# Fitting an antibody to a charged surface of a 6-pyruvoyl tetrahydropterin synthase family protein

Charged side chains are comfortable in water, and a binder that covers them must replace the hydrogen bonds they give up. That is the problem at this site on a 6-pyruvoyl tetrahydropterin synthase family protein from a Thermoplasmata archaeon, where acidic and basic residues lie among hydrophobic patches. All structures and binding effects here are computed, not measured.

Target: MELRVDGWSVGARFSVSHFIPFHNKCGRLHGHTYAVGCVFKGDVSPEDDMVIDFISVKEVLRELCDELDHHVLVPTENANSTVDVDGDEVRVETHGKRYVFPREDVKLLPISATTAERLAEWFIDQMLDRIELPAGITRVELGIEEGQGQGAWTIRDFS

Starting antibody Fv: VH: EVQLVESGAEVKKPGASVKVSCKASGYNFNLYAITWVRQAPGQGLEWMGWINFSNGETNYAQRLQGRVTMTTDTSTSTAYMELRSLRSDDTAVYYCARDFYSYYSGRLYPSDPWGQGTLVTVSS VL: DIQMTQSPSSLSASVGDRVTITCRASQSVGLYLNWYQQKPGKAPKLLISAHDIRRSGVPSRFSGSGSGTDFTLTISSLQPDDFATYYCQQSYSSSFTFGQGTKLEIK

Folding the sequences together gives this model.
């Protein structure tokens, strides 16, 4: 049995600015709207007759999306980048470019790049730490989708 | 409800060993490690190490290498910390805590909850 | 091991004050800096993880910031329940380390 959450349908979305160094077009500062989808596979619990509580999953996904929404995403774990938080500014030097942003406009992320793949890995960890996963779950999938037909999905197996 | 319940207080003599248990319940153990932290009376917190429930992997504080062993018993959902060759400066409250294990980074992210603490007194 | 140095080691303040506690690492820890609150006779309570992520149930007056070597915990308007000892901890290296603690006392 599986429970599926379509991020576009449930409003688990966030709009951000970011950059991906050494990428052609994506290396420039630009915006995306992402949706977060997930799938929980496992047994239906005899305690509550659910695979997992759909409302709780939606609430956590929206909360995580709200933490990123309307920010510049800045990855801090890229070896060719420096990120310095100085009072009310965040300064980024990366691959020959320099950015200065207001601190309040920035969300710092402990990832190497803000690609859909790395966002998916970070997002699934954040979701799993906030949701107490039922014992009957054997697989969790999470996807970061950037508009129609584009996204990255990651998988955790527990069997 | 997520709970970590530790074993009761112990009094030991120098040279003995102590084994503290931490019974876990209410969550998926494959997502988490158990971290052990101790606090001597009137002192700060000292990280001791962690054990991953899912694969038994351990990582110990360098100062405790050779004296500490962490294990799990998955059938009872219990983690154990054993400290050998006890000295008077091992007198402390011993805490277990749940840390999230990131599959992709291999890093631990501190989480909640903590156990209630186990006082171990080492006196001659 | 990465040494964590907190400032101040103790602090007296009044209800309503804005309080700032700093933590400095001997080398970069990225965003892997955590803040704990501990009251006498109780287990530590995780307040902030990964430099600025407030844990569920932690009041919004608590905030964290910083990256690399310099980190700050801020309490925007001190409440009576906030008098405690505060610890920073790095979780970047294979051997986690705590700061020495900051005791926050009522004035």
């Amino acid at each position: 049995m599986e429970l599926r959450v379509d991020g576009w349908s449930v409003g688990a979305r966030f709009s951000v600015s970011h950059f991906i160094p050494f990428h052609n077009k994506c290396g420039r500062l630009h915006g995306h709207t992402y949706a977060v989808g997930c799938v929980f596979k496992g047994d239906v619990s005899p305690e509550d007759d659910m695979v997992i509580d759909f409302i709780s999953v939606k609430e956590v996904l929206r909360e995580l999306c709200d933490e990123l929404d309307h920010h510049v995403l800045v990855p801090t774990e890229n070896a060719n980048s420096t990120v310095d938080v100085d009072g009310d500014e965040v300064r980024v030097e990366t691959h020959g470019k320099r950015y200065v942003f207001p601190r309040e406009d920035v969300k710092l992320l402990p990832i190497s790049a803000t690609t859909a793949e790395r966002l998916a890995e970070w997002f699934i960890d954040q979701m799993l730490d906030r949701i107490e996963l039922p014992a009957g779950i054997t697989r969790v999938e999470l996807g970061i989708e950037e508009g129609q037909g584009q996204g990255a999905w990651t998988i955790r197996d527990f069997s | 409800e997520v709970q970590l319940v530790e074993s009761g207080a112990e009094v030991k003599k120098p040279g003995a060993s102590v084994k503290v248990s931490c019974k876990a319940s209410g969550y998926n153990f494959n997502l988490y490690a158990i971290t052990w932290v101790r606090q001597a009376p009137g002192q700060g917190l000292e990280w001791m190490g962690w054990i991953n429930f899912s694969n038994g992997e351990t990582n110990y504080a360098q100062r405790l290498q050779g004296r500490v062993t962490m294990t799990t018993d998955t059938s009872t959902s219990t983690a154990y910390m054993e400290l050998r060759s006890l000295r008077s400066d091992d007198t402390a409250v011993y805490y277990c805590a749940r840390d999230f294990y990131s599959y992709y980074s291999g890093r631990l992210y501190p989480s909640d909850p903590w156990g209630q603490g186990t006082l171990v007194t080492v006196s001659s | 091991d990465i040494q964590m140095t907190q400032s101040p080691s103790s602090l007296s303040a009044s209800v309503g004050d804005r309080v700032t506690i700093t933590c400095r690492a001997s080398q970069s820890v990225g965003l892997y800096l955590n803040w704990y609150q501990q009251k006498p006779g109780k287990a530590p309570k995780l307040l902030i993880s990964a430099h600025d992520i407030r844990r569920s149930g932690v009041p919004s007056r608590f905030s964290g910031s910083g990256s690399g070597t310099d980190f700050t915990l801020t309490i925007s308007s001190l409440q009576p329940d906030d008098f405690a000892t505060y610890y920073c901890q790095q979780s970047y290296s294979s051997s986690f380390t705590f700061g020495q603690g900051t005791k926050l006392e009522i004035k």

H: and L: mark the antibody's heavy and light chains, each numbered sequentially; target residues have no prefix. Each round modifies the reference, the best design so far.

## Round 1

H:Y104E/L:I53W comes out far behind in the prediction, with no reliable pose. In the reference, H:Y104 of CDR-H3 lies against E121, I124, T154 and R156 and hydrogen-bonds to T154 and the I155 backbone. Glutamate removes the ring and probably puts negative charge near E121. L:I53 only grazes the target, though a bulky tryptophan there could also contribute.

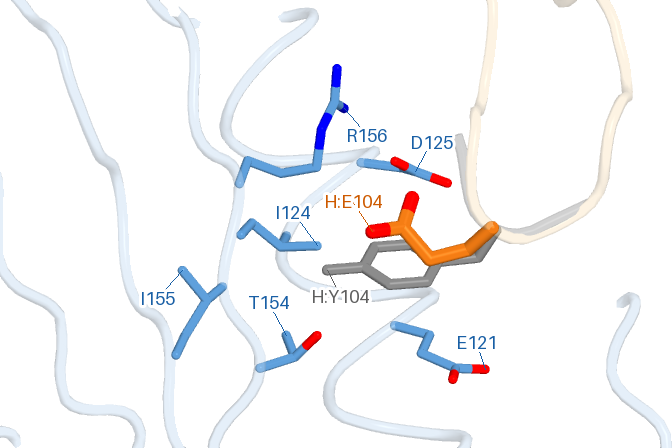
H:Y104E overlaid on the reference pose near E121, T154 and R156, with the old side chain gray, the new one orange and target residues blue. The close-ups each come from a single predicted structure, whose polar contacts are dashed; some don't hold up in repeat predictions, and the text doesn't count them.

## Round 2

Predicted affinity decreases sharply with H:Y32G/H:Y103F, and the binding mode becomes uncertain. Glycine removes the hydrogen bond from H:Y32 to D129 and may loosen CDR-H1. H:Y103, which rests on R156, loses only its hydroxyl. Their effects cannot be separated.

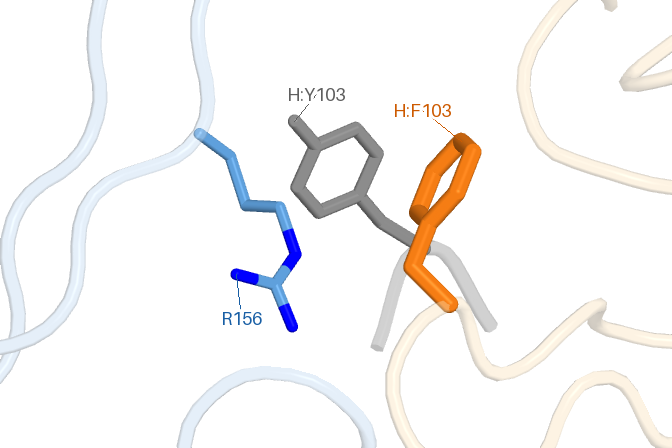
H:Y103F beside R156.

## Round 3

H:F100Y/H:Y109L/H:P110T is predicted to be tolerated, with no real gain, so the reference stays. Within CDR-H3, H:Y100 keeps the ring contacts with D125, L128 and D129 and adds a hydrogen bond to D125. H:T110 bonds to D129, while H:L109 gives up a marginal contact. Elsewhere, H:N28 gains backbone partners, but the H:Y32 bond to D129 and the H:R98 salt bridge to E132 disappear. Gains and losses may simply cancel.

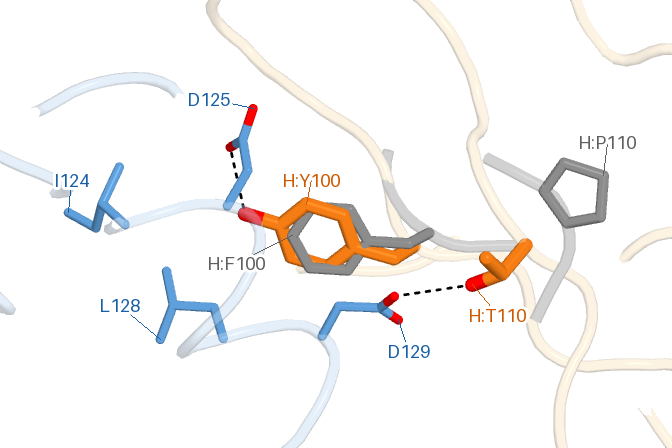
H:F100Y and H:P110T with I124, D125, L128 and D129.

## Round 4

H:Y103F/H:Y109D is predicted to be severely damaging and yields no dependable complex. H:Y109 only skims P110, but aspartate brings a negative charge to a loop facing D125 and D129, where repulsion is plausible. H:Y103F, next to R156, also appeared in round 2, again with a partner, so its own effect remains unknown.

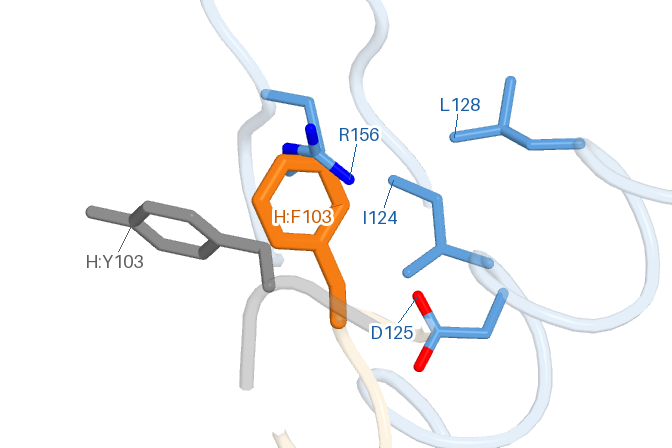
H:Y103F overlaid on the reference pose near D125, L128 and R156.

## Round 5

With H:F100Y/L:D52S/L:I53M, predicted affinity increases, and this becomes the reference. H:Y100 again adds a hydrogen bond to D125. In CDR-L2, L:S52 trades the aspartate's salt bridges with R103 and K107 for a hydrogen bond to K107, and flexible L:M53 settles against E67 and W122, which isoleucine did not reach. L:R54 gains a salt bridge to E67, and L:Y32 a bond to E77. Better seating of the light chain may outweigh the lost charge pairs, although no replacement is tested alone.

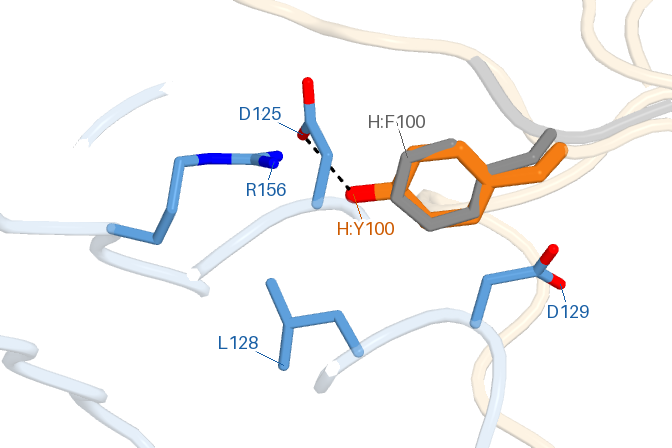
H:F100Y among D125, L128, D129 and R156.

## Round 6

H:L31A/H:S111L falls far behind in the prediction and cannot be placed with confidence. Alanine shortens a CDR-H1 side chain that touches L128 and F158. Leucine removes the hydroxyl through which H:S111 bonds to D129, and hydrophobic bulk beside that carboxylate could well be costly.

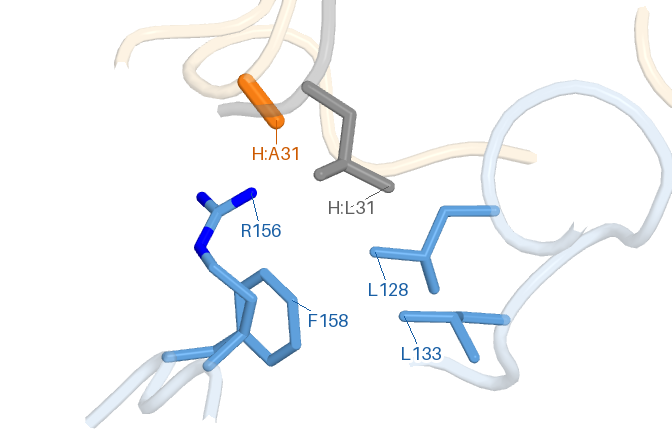
H:L31A overlaid on the reference pose near L128, L133 and F158.

## Round 7

Predicted affinity drops steeply for H:Y27F/H:P110R. Position H:27 stays peripheral, near E132. Where proline only brushed D129, H:R110 forms a salt bridge and a backbone hydrogen bond with it. However, the H:S111–D129, L:Y32–E77 and L:R54–E67 interactions all vanish. Exchanging a rigid proline for a long arginine may shift both chains, at a cost the new charge pair cannot repay.

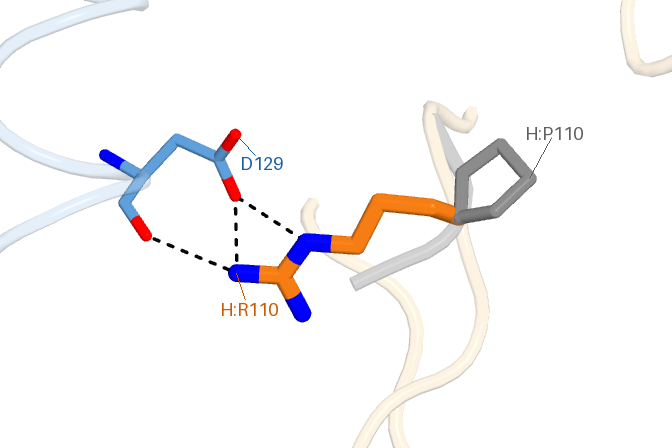
H:P110R beside D129.

## Round 8

H:R98I/H:Y100R/H:S111N is predicted to be very damaging, leaving no credible pose. All of these replacements alter CDR-H3 residues with polar partners: H:R98 pairs with E132, H:Y100 bonds to D125, and H:S111 to D129. Arginine might seem suited to the aspartates, but it sacrifices the ring lying across L128. The loss cannot be assigned to one change.

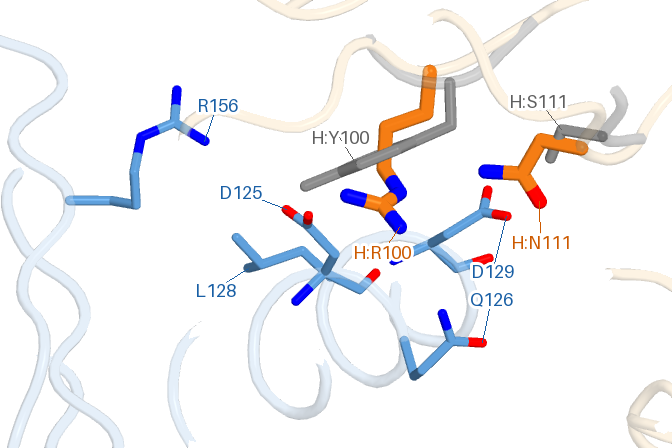
H:Y100R and H:S111N overlaid on the reference pose near D125, L128 and D129.

## Round 9

H:L31A/H:Y103S comes out ahead in the prediction and is carried forward. H:A31 keeps F158 but releases L128, and H:S103 gives up the tyrosine's contact with R156. The H:R98–E132 salt bridge and H:S102–D125 bond also go. In return, H:N28 nestles against L133, bonding backbone to backbone, and the H:E1 backbone bonds to E132. Smaller side chains may let CDR-H1 approach this target loop more closely. Since H:L31A is acceptable here, suspicion for round 6 shifts toward H:S111L.

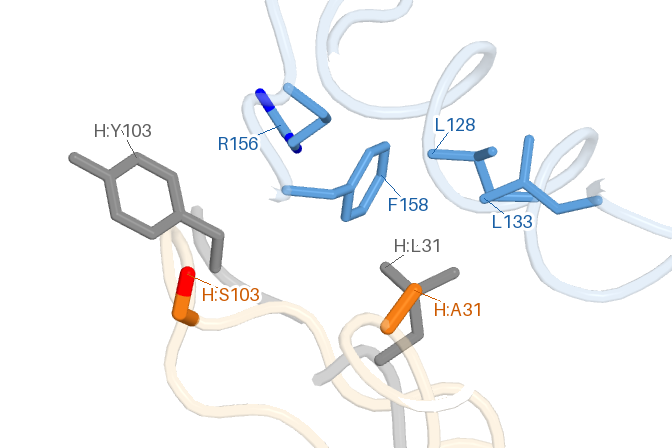
H:L31A and H:Y103S with L128, L133, R156 and F158.

## Round 10

The prediction puts H:Y100W/L:R55Q far behind, with its placement unresolved. Tryptophan is larger than tyrosine and lacks the hydroxyl that bonds to D125. L:R55 holds D129 by a salt bridge and a backbone hydrogen bond; glutamine would ease its repulsion with R130 but cannot keep the charge pair. Both changes probably weaken recognition of the same acidic helix.

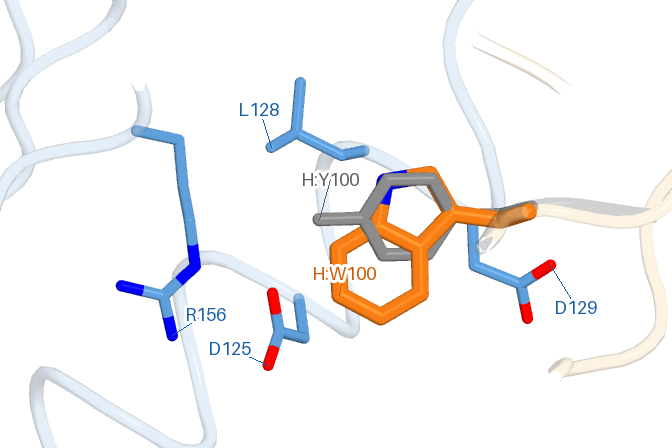
H:Y100W overlaid on the reference pose near D125, L128 and D129.

## Round 11

H:G26A/L:H51E is predicted to be advantageous and becomes the reference. L:H51 leaned on L108, whereas glutamate forms a salt bridge with R103, restoring the pairing given up in round 5. H:A26 makes no lasting contact, where glycine grazed E132 and L133. The H:S102–D125 bond returns, H:Y32 bonds to the I131 backbone, and the L:R54 backbone bonds to E67. The salt bridge is the most direct explanation, though alanine may help by restraining CDR-H1.

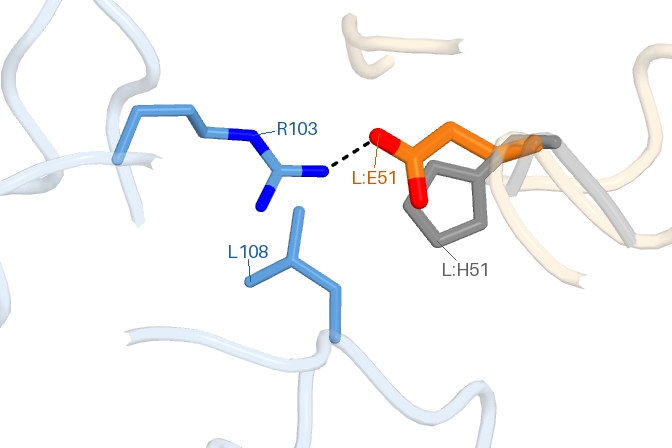
L:H51E with R103 and L108.

## Round 12

Predicted affinity decreases with H:R98F/L:S52G. H:R98 by now only brushes I131, and phenylalanine finds no steady partner. Glycine loses the serine's hydrogen bond to K107 and may make CDR-L2 more mobile. New bonds from H:S111 to D129 and L:S49 to R130 apparently do not compensate for that or for the lost H:Y32–I131 and H:Y109–D129 contacts.

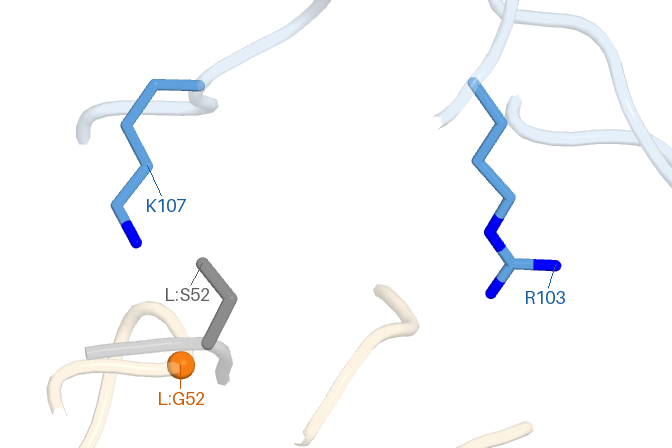
L:S52G near R103 and K107.

## Round 13

H:Y100R/L:S52Y brings a large decrease in predicted affinity. H:R100 forms a salt bridge with D125 and still touches L128 and D129, while L:Y52 loses the K107 bond and scarcely reaches R103 and L108. L:E51 and L:M53 gain contacts, but CDR-H1 loses its bonds to the L133 and I131 backbones. As in round 7, an added arginine pairs with an aspartate while interactions elsewhere come apart, though bulk at L:52 could equally be responsible.

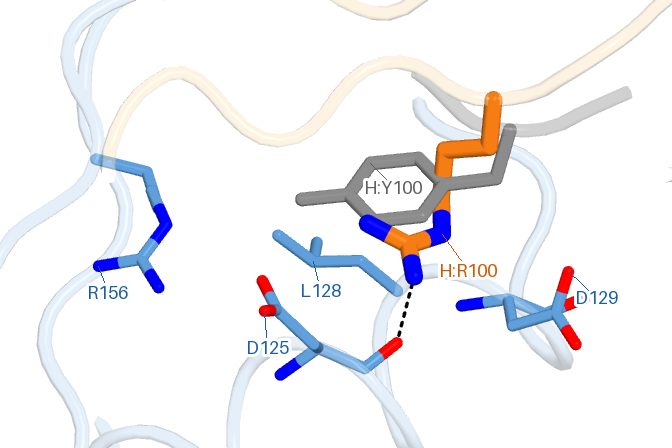
H:Y100R among D125, L128, D129 and R156.

## Round 14

L:Y32D/L:M53A is predicted to be highly damaging, and no convincing complex emerges. L:Y32 in CDR-L1 covers P110 and bonds to E77; aspartate would lose the ring and face a like charge. Alanine is probably too short for the surface that L:M53 fills among E67, L68, K107 and W122.

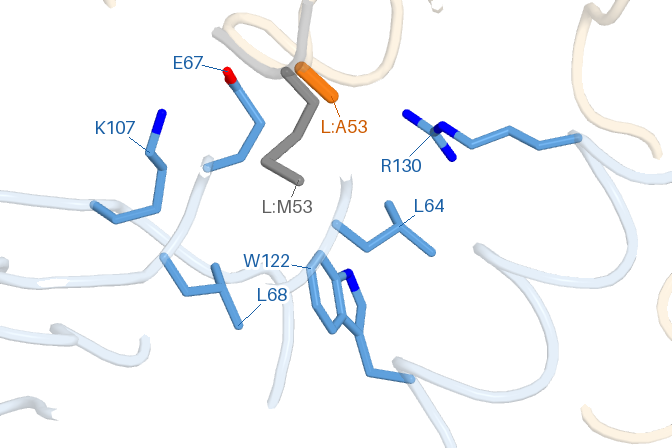
L:M53A overlaid on the reference pose near E67, L68, K107 and W122.

## Round 15

H:Y104F/H:Y109W/L:S56D comes out far behind in the prediction, without a trustworthy pose. Phenylalanine keeps a ring for E121 and R156 but drops the hydroxyl, and tryptophan enlarges a residue now lying against D125 and D129. Aspartate replaces a serine that bonds to E63, making repulsion a plausible, unproven cause.

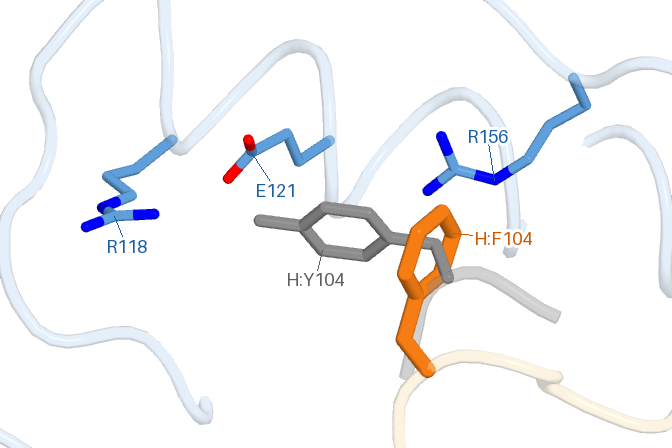
H:Y104F overlaid on the reference pose near R118, E121 and R156.

## What this target wants

The best design is that of round 11, which combines H:G26A/H:L31A/H:F100Y/H:Y103S with L:H51E/L:D52S/L:I53M. It has a confidently modelled interface and comes out far ahead of the start in the prediction.

Final Fv: VH: EVQLVESGAEVKKPGASVKVSCKASAYNFNAYAITWVRQAPGQGLEWMGWINFSNGETNYAQRLQGRVTMTTDTSTSTAYMELRSLRSDDTAVYYCARDYYSSYSGRLYPSDPWGQGTLVTVSS VL: DIQMTQSPSSLSASVGDRVTITCRASQSVGLYLNWYQQKPGKAPKLLISAESMRRSGVPSRFSGSGSGTDFTLTISSLQPDDFATYYCQQSYSSSFTFGQGTKLEIK

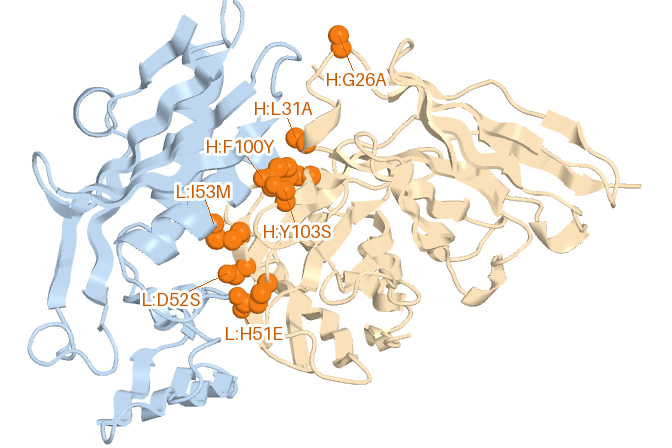
The final complex, with the target pale blue, the binder pale orange and side chains that differ from the start as orange spheres.

At the helix bearing E121, D125 and D129, the predictions favor tyrosines at H:100, H:104 and H:109, small hydroxyl-bearing residues at H:102 and H:111, and arginine at L:55. Nearby, they favor small side chains at H:31 and H:103, with H:N28 and H:Y32 bonding to the backbone of the loop around L133.

In CDR-L2, the favored pattern is an acid at L:51 for R103, serines at L:52 and L:56 for K107 and E63, a flexible hydrophobic residue at L:53 against L68 and W122, and arginine at L:54 for E67. L:L31 and L:Y32 cover the patch around P110.

Because replacements always came in groups, these preferences remain inferences. The predictions argue against acids facing the target's carboxylates, extra bulk at L:52 or H:111, and new arginines at H:100 or H:110, where an added salt bridge came with losses across the rest of the interface.